Scientist: The target is a PqqD family protein from Bacteroidota: MADLKSVPLQSPSVVTRKTGNEYILVPVTDNIADMNSVYTLNETGAFLWELIDGENNIEDMIEALIREYDIDEANATTDVFEFISEMHKYLIINE

The starting nanobody, numbered sequentially along its chain, is: QVQLQESGGGLVMTGGSLRLSCAVSGRTISDLVMAWFRQAPGKEREFVSGMLANVGITYSADSVKDRFTISRDKTKNTVYLQMNSLKPEDTAVYYCAAKESAIQRRSTDEDDYDYWGQGTQVTVSS

A model of the two together, with the target as the first chain:
Amino acid sequence: MADLKSVPLQSPSVVTRKTGNEYILVPVTDNIADMNSVYTLNETGAFLWELIDGENNIEDMIEALIREYDIDEANATTDVFEFISEMHKYLIINE
Amino acid sequence: QVQLQESGGGLVMTGGSLRLSCAVSGRTISDLVMAWFRQAPGKEREFVSGMLANVGITYSADSVKDRFTISRDKTKNTVYLQMNSLKPEDTAVYYCAAKESAIQRRSTDEDDYDYWGQGTQVTVSS
Repeated sequence: MADLKSVPLQSPSVVTRKTGNEYILVPVTDNIADMNSVYTLNETGAFLWELIDGENNIEDMIEALIREYDIDEANATTDVFEFISEMHKYLIINE
Repeated sequence: QVQLQESGGGLVMTGGSLRLSCAVSGRTISDLVMAWFRQAPGKEREFVSGMLANVGITYSADSVKDRFTISRDKTKNTVYLQMNSLKPEDTAVYYCAAKESAIQRRSTDEDDYDYWGQGTQVTVSS
């Protein structure tokens, strides 16, 4: 599905609410928030979410994760692809 | 590696209460979606109650939502299930389950959970 050159973009149908260190993504349809379908992000998820800006491709995200958390490339690749796959599944990002 | 250990099960009379505990090791519960499932003899395992543990958002099956409350203690890295007004149909082995994911959402599907405890027996007698 996703490849290294894909450039994801945060969906306009999802709004981000930050409370302290907590990231909550709330789906919005016709300006109505769906509080029954919210998503929350852990620290790693919030880091990756902020990289989804329409300019970073998947390879850029993998490199950023390696630098930030000092993990090997295989694990970083797996983590990013799993994150992107779930975000696509939930319709939270566009390509 | 995430490990889950349930406790607090036992025998209780109809109308009674029990509090189950799930001690979590290997990962902070703030990184996990936590849930309780149960399995009665001869039946499929079913969802009981769950929590997005980073923010404390909870959800429960309709059959128990007025009687069971899921909660957490971050300092003890433990999740609880307070069960009130127990009925014989609540008799089951209760399992704690967890999903480790950078993005968390409510899930009642047992196949979404990666880690499971050994279970604790709850028996509600007439």

Colleague: All the structures and binding effects we discuss come from predictions, not measurements.

Scientist: Does tyrosine in place of Ile103, in the binder's CDR3 loop, improve binding, or is it a liability?

Colleague: It's predicted to be a liability, so Ile103 stays. Tyrosine is larger and adds a polar hydroxyl, but neither this mutant nor the starting design can be placed reliably on the target, so there are no trustworthy contacts to explain the result.

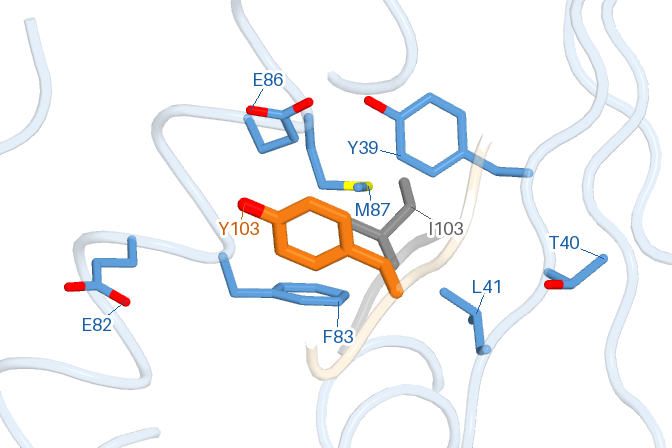
Tyrosine (orange) in place of the binder's Ile103 (gray), with target residues including Tyr39, Leu41, Phe83 and Met87 in blue. These views use one predicted model apiece and draw its polar contacts as dashes; some don't hold up in repeat predictions, and the text doesn't count them.

Scientist: Is the mutant with lysine in place of Arg106, also in CDR3, an upgrade or a downgrade for binding?

Colleague: An upgrade, as modelled, and it becomes the parent, the design that further edits build on. With arginine, the binder's position was uncertain. Lysine keeps the positive charge in a smaller group and only grazes the target's Asn36, which is too little to explain the gain.

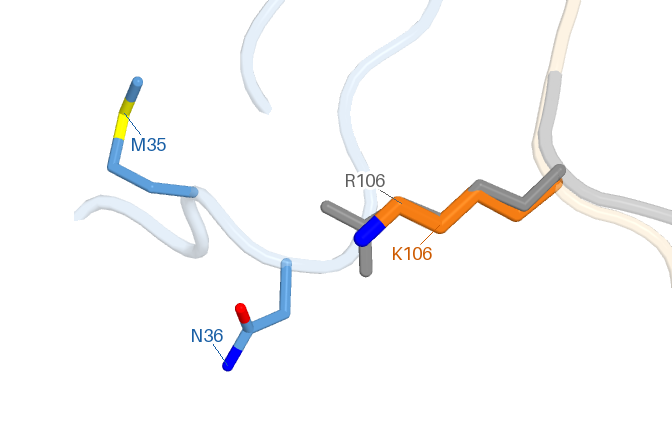
Lysine in place of the binder's Arg106, with target Met35 and Asn36.

Scientist: Would methionine in place of Ala102 in CDR3 make a stronger or a weaker candidate?

Colleague: Stronger, the predictions suggest, and this mutant is the new parent. Alanine makes a backbone-to-backbone hydrogen bond with the target's Asn42 and rests against its Phe83. Methionine keeps both, and its long, flexible side chain also lies against target Asn42, Thr44 and Asp79. That fuller packing probably helps.

The neighbours adjust too. Binder Ile103 now meets target Phe83 and binder Gln104 gains a hydrogen bond to target Thr40, although binder Lys99 loses its salt bridge with target Glu86.

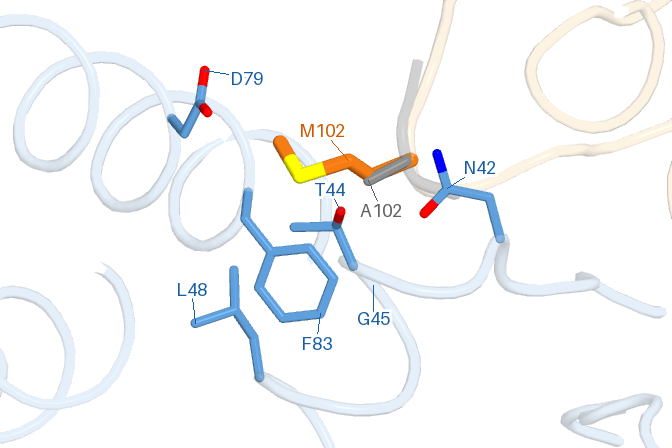
Methionine in place of the binder's Ala102, with target residues including Asn42, Thr44, Asp79 and Phe83.

Scientist: Over in CDR2, does alanine in place of Ile57 help binding or hurt it?

Colleague: It hurts predicted binding badly, and the parent stands. Isoleucine brushes the target's Ile24, Val38 and Thr40, whereas alanine holds no lasting contact. The binder also loses hydrogen bonds from Asp31 to target Asn42, from Asn54 to the backbone of target Leu41, and from Gln104 to target Thr40. Its Lys99 regains the salt bridge with target Glu86, but that doesn't compensate. Isoleucine's light touch may help seat the surrounding loops.

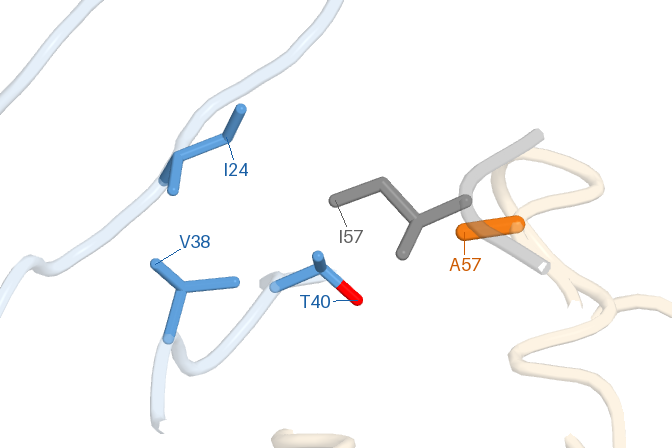
Alanine in place of the binder's Ile57, with target Ile24, Val38 and Thr40.

Scientist: Is asparagine in place of Asp31, in CDR1, an upgrade or a downgrade?

Colleague: A computed downgrade, so Asp31 is kept. Aspartate hydrogen-bonds to the target's Asn42, while asparagine scarcely contacts it. The two are similar in size, so the charged carboxylate may simply be the better acceptor for that amide. Binder Arg105 also ends up near target Lys89, bringing like charges together.

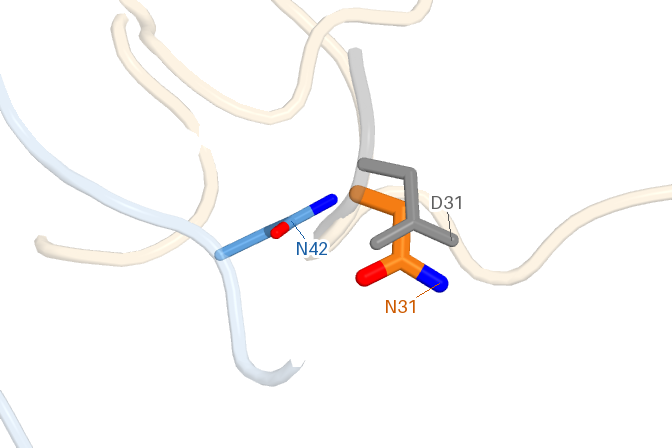
Asparagine in place of the binder's Asp31, with target Asn42.

Scientist: Would the mutant with phenylalanine in place of Leu52, in CDR2, be stronger or weaker?

Colleague: Neither; its predicted binding is about equivalent, and the parent is unchanged. Leucine skims the target's Val38 and Thr40, and the larger ring settles against Thr40. Binder Ile57 gains packing with target Ile24, and binder Lys74 forms a salt bridge with target Glu22. However, hydrogen bonds disappear between binder Asp31 and target Asn42, and between binder Ser101 and target Glu86. The gains and losses plausibly cancel.

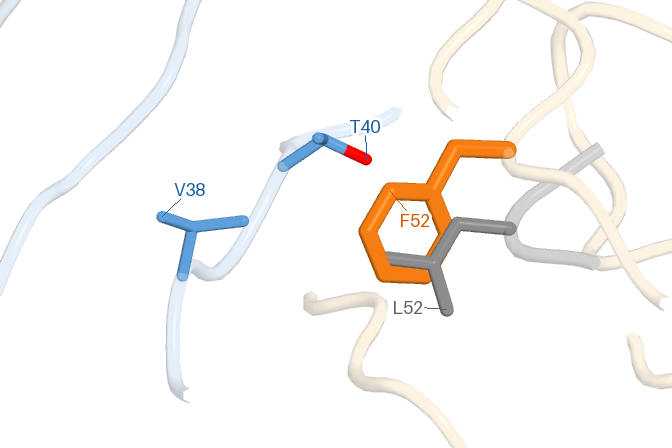
Phenylalanine in place of the binder's Leu52, with target Val38 and Thr40.

Scientist: Back in CDR3, does serine in place of Met102 improve binding, or is it a liability?

Colleague: A liability in the predictions, so methionine stays. Serine preserves the backbone hydrogen bond with the target's Asn42 but gives up the packing against Asn42, Thr44, Asp79 and Phe83. Binder Ile103 also loses its contact with target Phe83, and binder Gln104 its side-chain bond to target Thr40. A small polar residue seems unable to cover this patch.

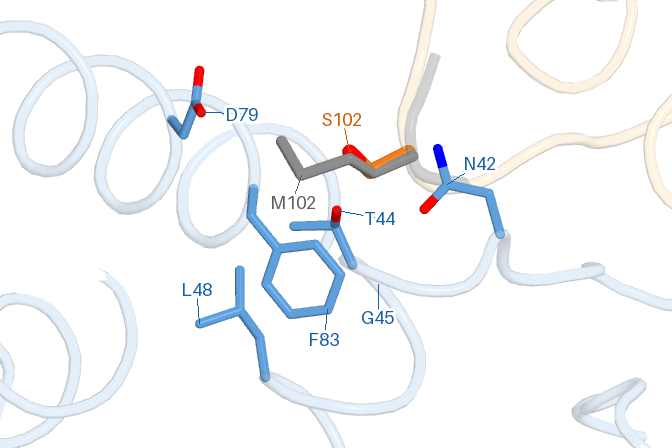
Serine in place of the binder's Met102, with target residues including Asn42, Thr44, Asp79 and Phe83.

Scientist: What about isoleucine in place of Val55 in CDR2: upgrade or downgrade?

Colleague: A downgrade in modelled binding, and it isn't carried forward. Valine sits against the target's Glu22 and Thr40. Isoleucine keeps those and reaches target Ile24, while binder Met102 picks up target Gly45. Yet binder Gln104 loses its side-chain hydrogen bond to target Thr40. The added bulk may nudge the loops into a poorer fit, even as it touches more of the target.

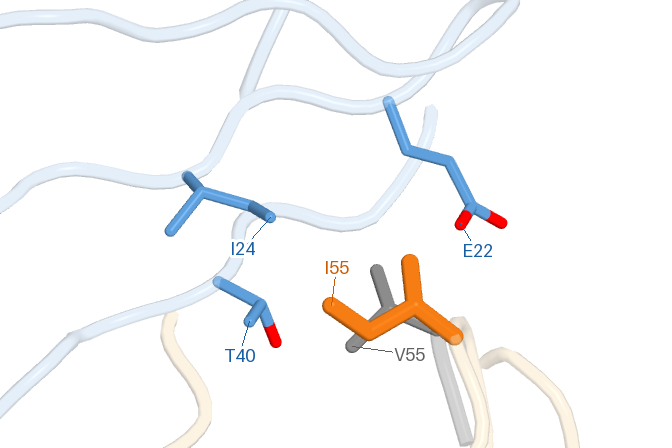
Isoleucine in place of the binder's Val55, with target Glu22, Ile24 and Thr40.

Scientist: Would proline in place of that same Val55 give a stronger or a weaker candidate?

Colleague: It's expected to be far weaker, so valine remains. Proline contacts the target's Glu22 and Thr40, as valine does. But next door, binder Asn54 loses its hydrogen bonds to target Thr40 and the Leu41 backbone, and binder Asp31 loses its bond to target Asn42. Proline restricts the backbone and has no amide hydrogen, so it probably distorts the loop that presents Asn54.

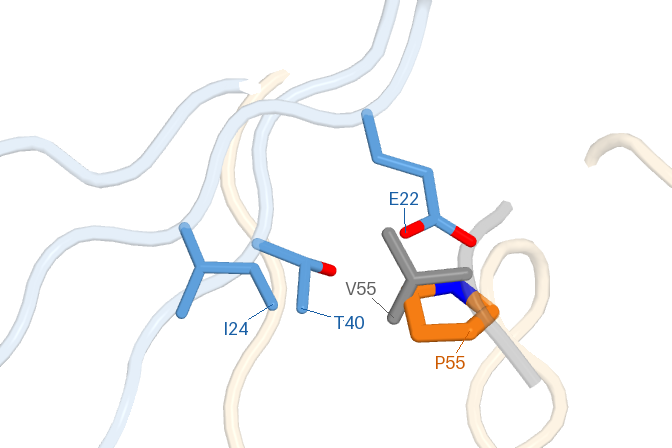
Proline in place of the binder's Val55, with target Glu22, Ile24 and Thr40.

Scientist: Is tyrosine in place of Met102 in CDR3 a help to binding or a liability?

Colleague: A predicted liability, and the parent keeps methionine. Tyrosine retains the backbone bond to the target's Asn42 and the packing with Thr44, Asp79 and Phe83. It stops packing against Asn42, but reaches target Gly45 and Leu48 and hydrogen-bonds to Asp79. Those contacts don't explain the decline. Perhaps a rigid ring fits this patch less comfortably than a flexible chain.

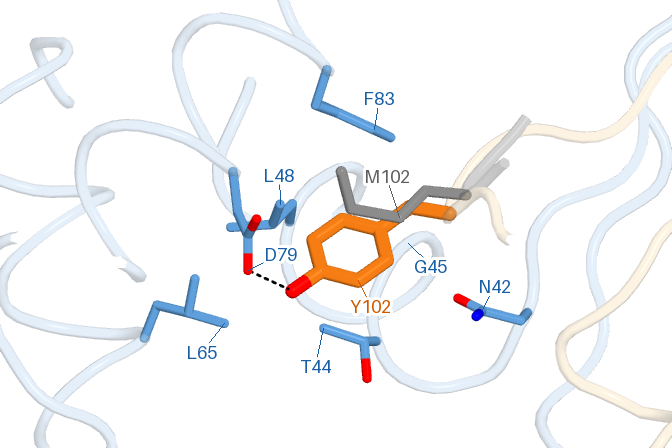
Tyrosine in place of the binder's Met102, with target residues including Asn42, Thr44, Gly45, Leu48, Asp79 and Phe83.

Scientist: Is the mutant with histidine in place of Ser101, in CDR3, an upgrade or a downgrade?

Colleague: A large downgrade, as computed, so Ser101 stays. Serine hydrogen-bonds to Glu86 on a target helix. Histidine bonds to both target Glu82 and Glu86 and leans against Glu86, so the contacts alone don't account for the drop. One possibility is that fitting the ring there and stripping water from those carboxylates costs more than the bonds return.

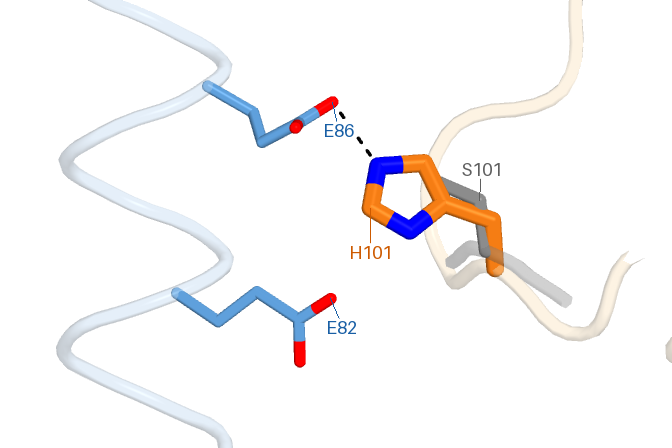
Histidine in place of the binder's Ser101, with target Glu82 and Glu86.

Scientist: Would valine in place of Ile57 in CDR2 make the binder stronger or weaker?

Colleague: Weaker, by prediction, and the parent holds. Valine is only one carbon smaller, yet isoleucine's faint contacts with the target's Ile24, Val38 and Thr40 no longer persist. Together with the alanine mutant, this suggests the position needs enough reach to meet that surface.

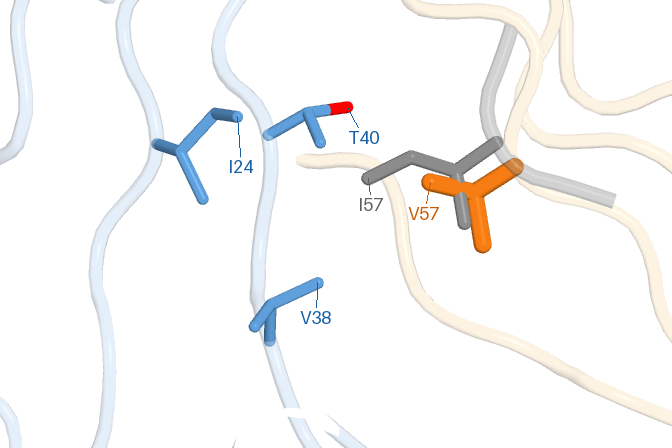
Valine in place of the binder's Ile57, with target Ile24, Val38 and Thr40.

Scientist: Does isoleucine in place of Arg105, in CDR3, improve binding or impair it?

Colleague: It sharply impairs modelled binding, so arginine is retained. Both side chains lie against the target's Tyr39 and Tyr90. With isoleucine, though, binder Ile103 loses its packing with target Tyr90, and binder Gln104 its side-chain bond to target Thr40. Arginine's long chain and flat, charged tip suit aromatic rings, and a shorter, branched substitute may unsettle this stretch of the loop.

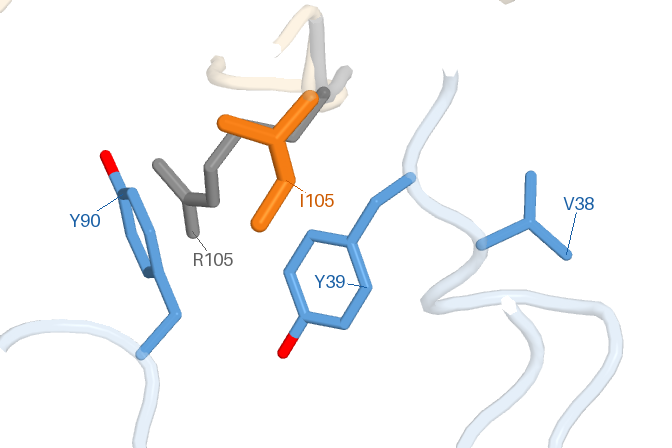
Isoleucine in place of the binder's Arg105, with target Val38, Tyr39 and Tyr90.

Scientist: And leucine in place of Gln104 in CDR3: upgrade or downgrade?

Colleague: A predicted upgrade, and this mutant becomes the parent. Both residues pair backbone to backbone with Thr40, on a target strand. Glutamine also hydrogen-bonds to Thr40 through its side chain, whereas leucine nestles against it. Threonine offers a methyl group as well as a hydroxyl, and nonpolar packing may be worth more here than a bond that competes with water.

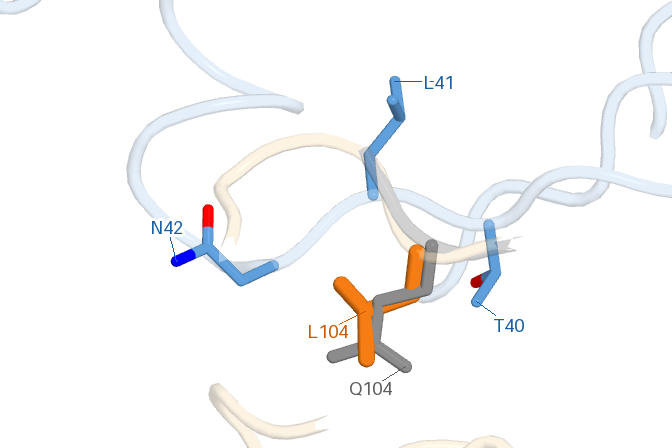
Leucine in place of the binder's Gln104, with target Thr40, Leu41 and Asn42.

Scientist: Would tryptophan in place of Ile57 in CDR2 be a stronger or a weaker candidate than that parent?

Colleague: Weaker, according to the predictions, so Ile57 stays. In this parent, isoleucine just grazes the target's Ile24 and Val38, and tryptophan presses more fully against both. That doesn't explain the loss, though the big ring may be awkward to accommodate. Since alanine and valine also fare worse, the position appears to prefer isoleucine's intermediate size.

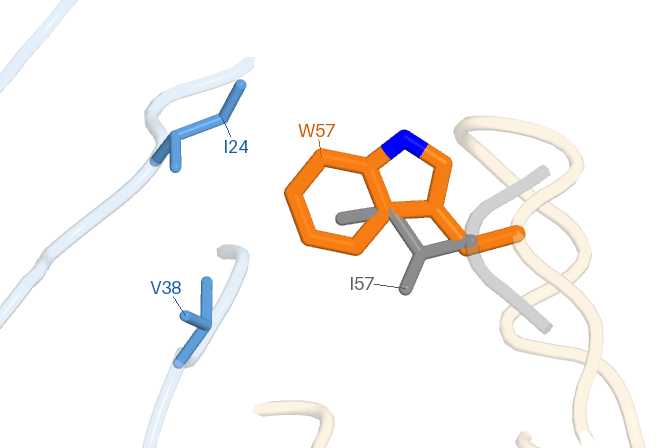
Tryptophan in place of the binder's Ile57, with target Ile24 and Val38.

Scientist: Does valine in place of Leu104 in CDR3 improve binding, or is it a liability?

Colleague: It's computed to be a serious liability, and leucine remains. Valine keeps the backbone bond with the target's Thr40 but loses the packing. Hydrogen bonds also vanish from binder Asp31 to target Asn42 and from binder Asn54 to the target's Leu41 backbone. Binder Val55 gains contact with target Ile24, and binder Arg105 a hydrogen bond to target Tyr90, without making up the difference. Being nonpolar is apparently not enough, and leucine's extra length seems to matter.

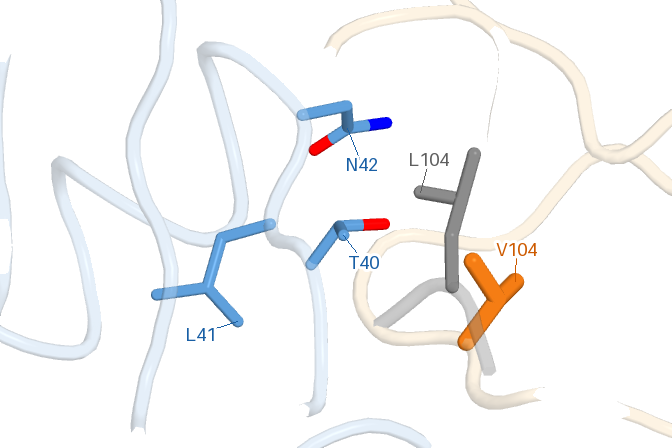
Valine in place of the binder's Leu104, with target Thr40, Leu41 and Asn42.

Scientist: Which design comes out best overall?

Colleague: The one with methionine in place of Ala102, leucine in place of Gln104 and lysine in place of Arg106. Its predicted binding is far better than the starting design's, with moderate confidence in the modelled interface.

Its sequence is: QVQLQESGGGLVMTGGSLRLSCAVSGRTISDLVMAWFRQAPGKEREFVSGMLANVGITYSADSVKDRFTISRDKTKNTVYLQMNSLKPEDTAVYYCAAKESMILRKSTDEDDYDYWGQGTQVTVSS

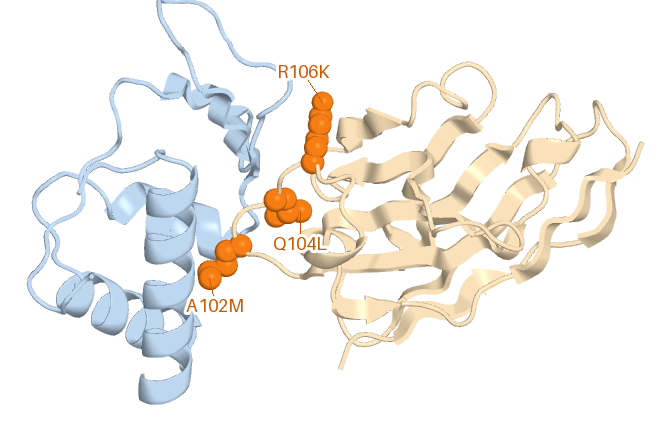
The whole final complex, with the target pale blue, the binder pale orange and the side chains that differ from the start as orange spheres.

Scientist: So what does this target want from a binder?

Colleague: The predictions favor a CDR3 whose backbone bonds to target Asn42 and Thr40 through binder positions 102 and 104. At 102 they prefer long, flexible methionine, reaching target Thr44, Asp79 and Phe83, and at 104 leucine against target Thr40. Between them, the binder's nonpolar Ile103 sits among target Tyr39, Leu41, Phe83, Glu86, Met87 and Tyr90. Binder Arg105 is favored against those tyrosines despite the nearby positive charge of target Lys89. Lysine is preferred to arginine at binder position 106, for unclear reasons.

In the other loops, they favor polar Asp31 bonding to target Asn42, and Asn54 bonding to target Thr40 and the Leu41 backbone. The binder's medium-sized nonpolar Leu52, Val55 and Ile57 are worth keeping, though phenylalanine is tolerated at 52.

In the binder, they disfavor small residues or tyrosine at 102, valine at 104, isoleucine at 105, histidine at 101, asparagine at 31, proline or added bulk at 55, and shrinking or enlarging 57. Extra contacts alone are a poor guide, since several mutants touch more of the target and are still predicted to bind less well.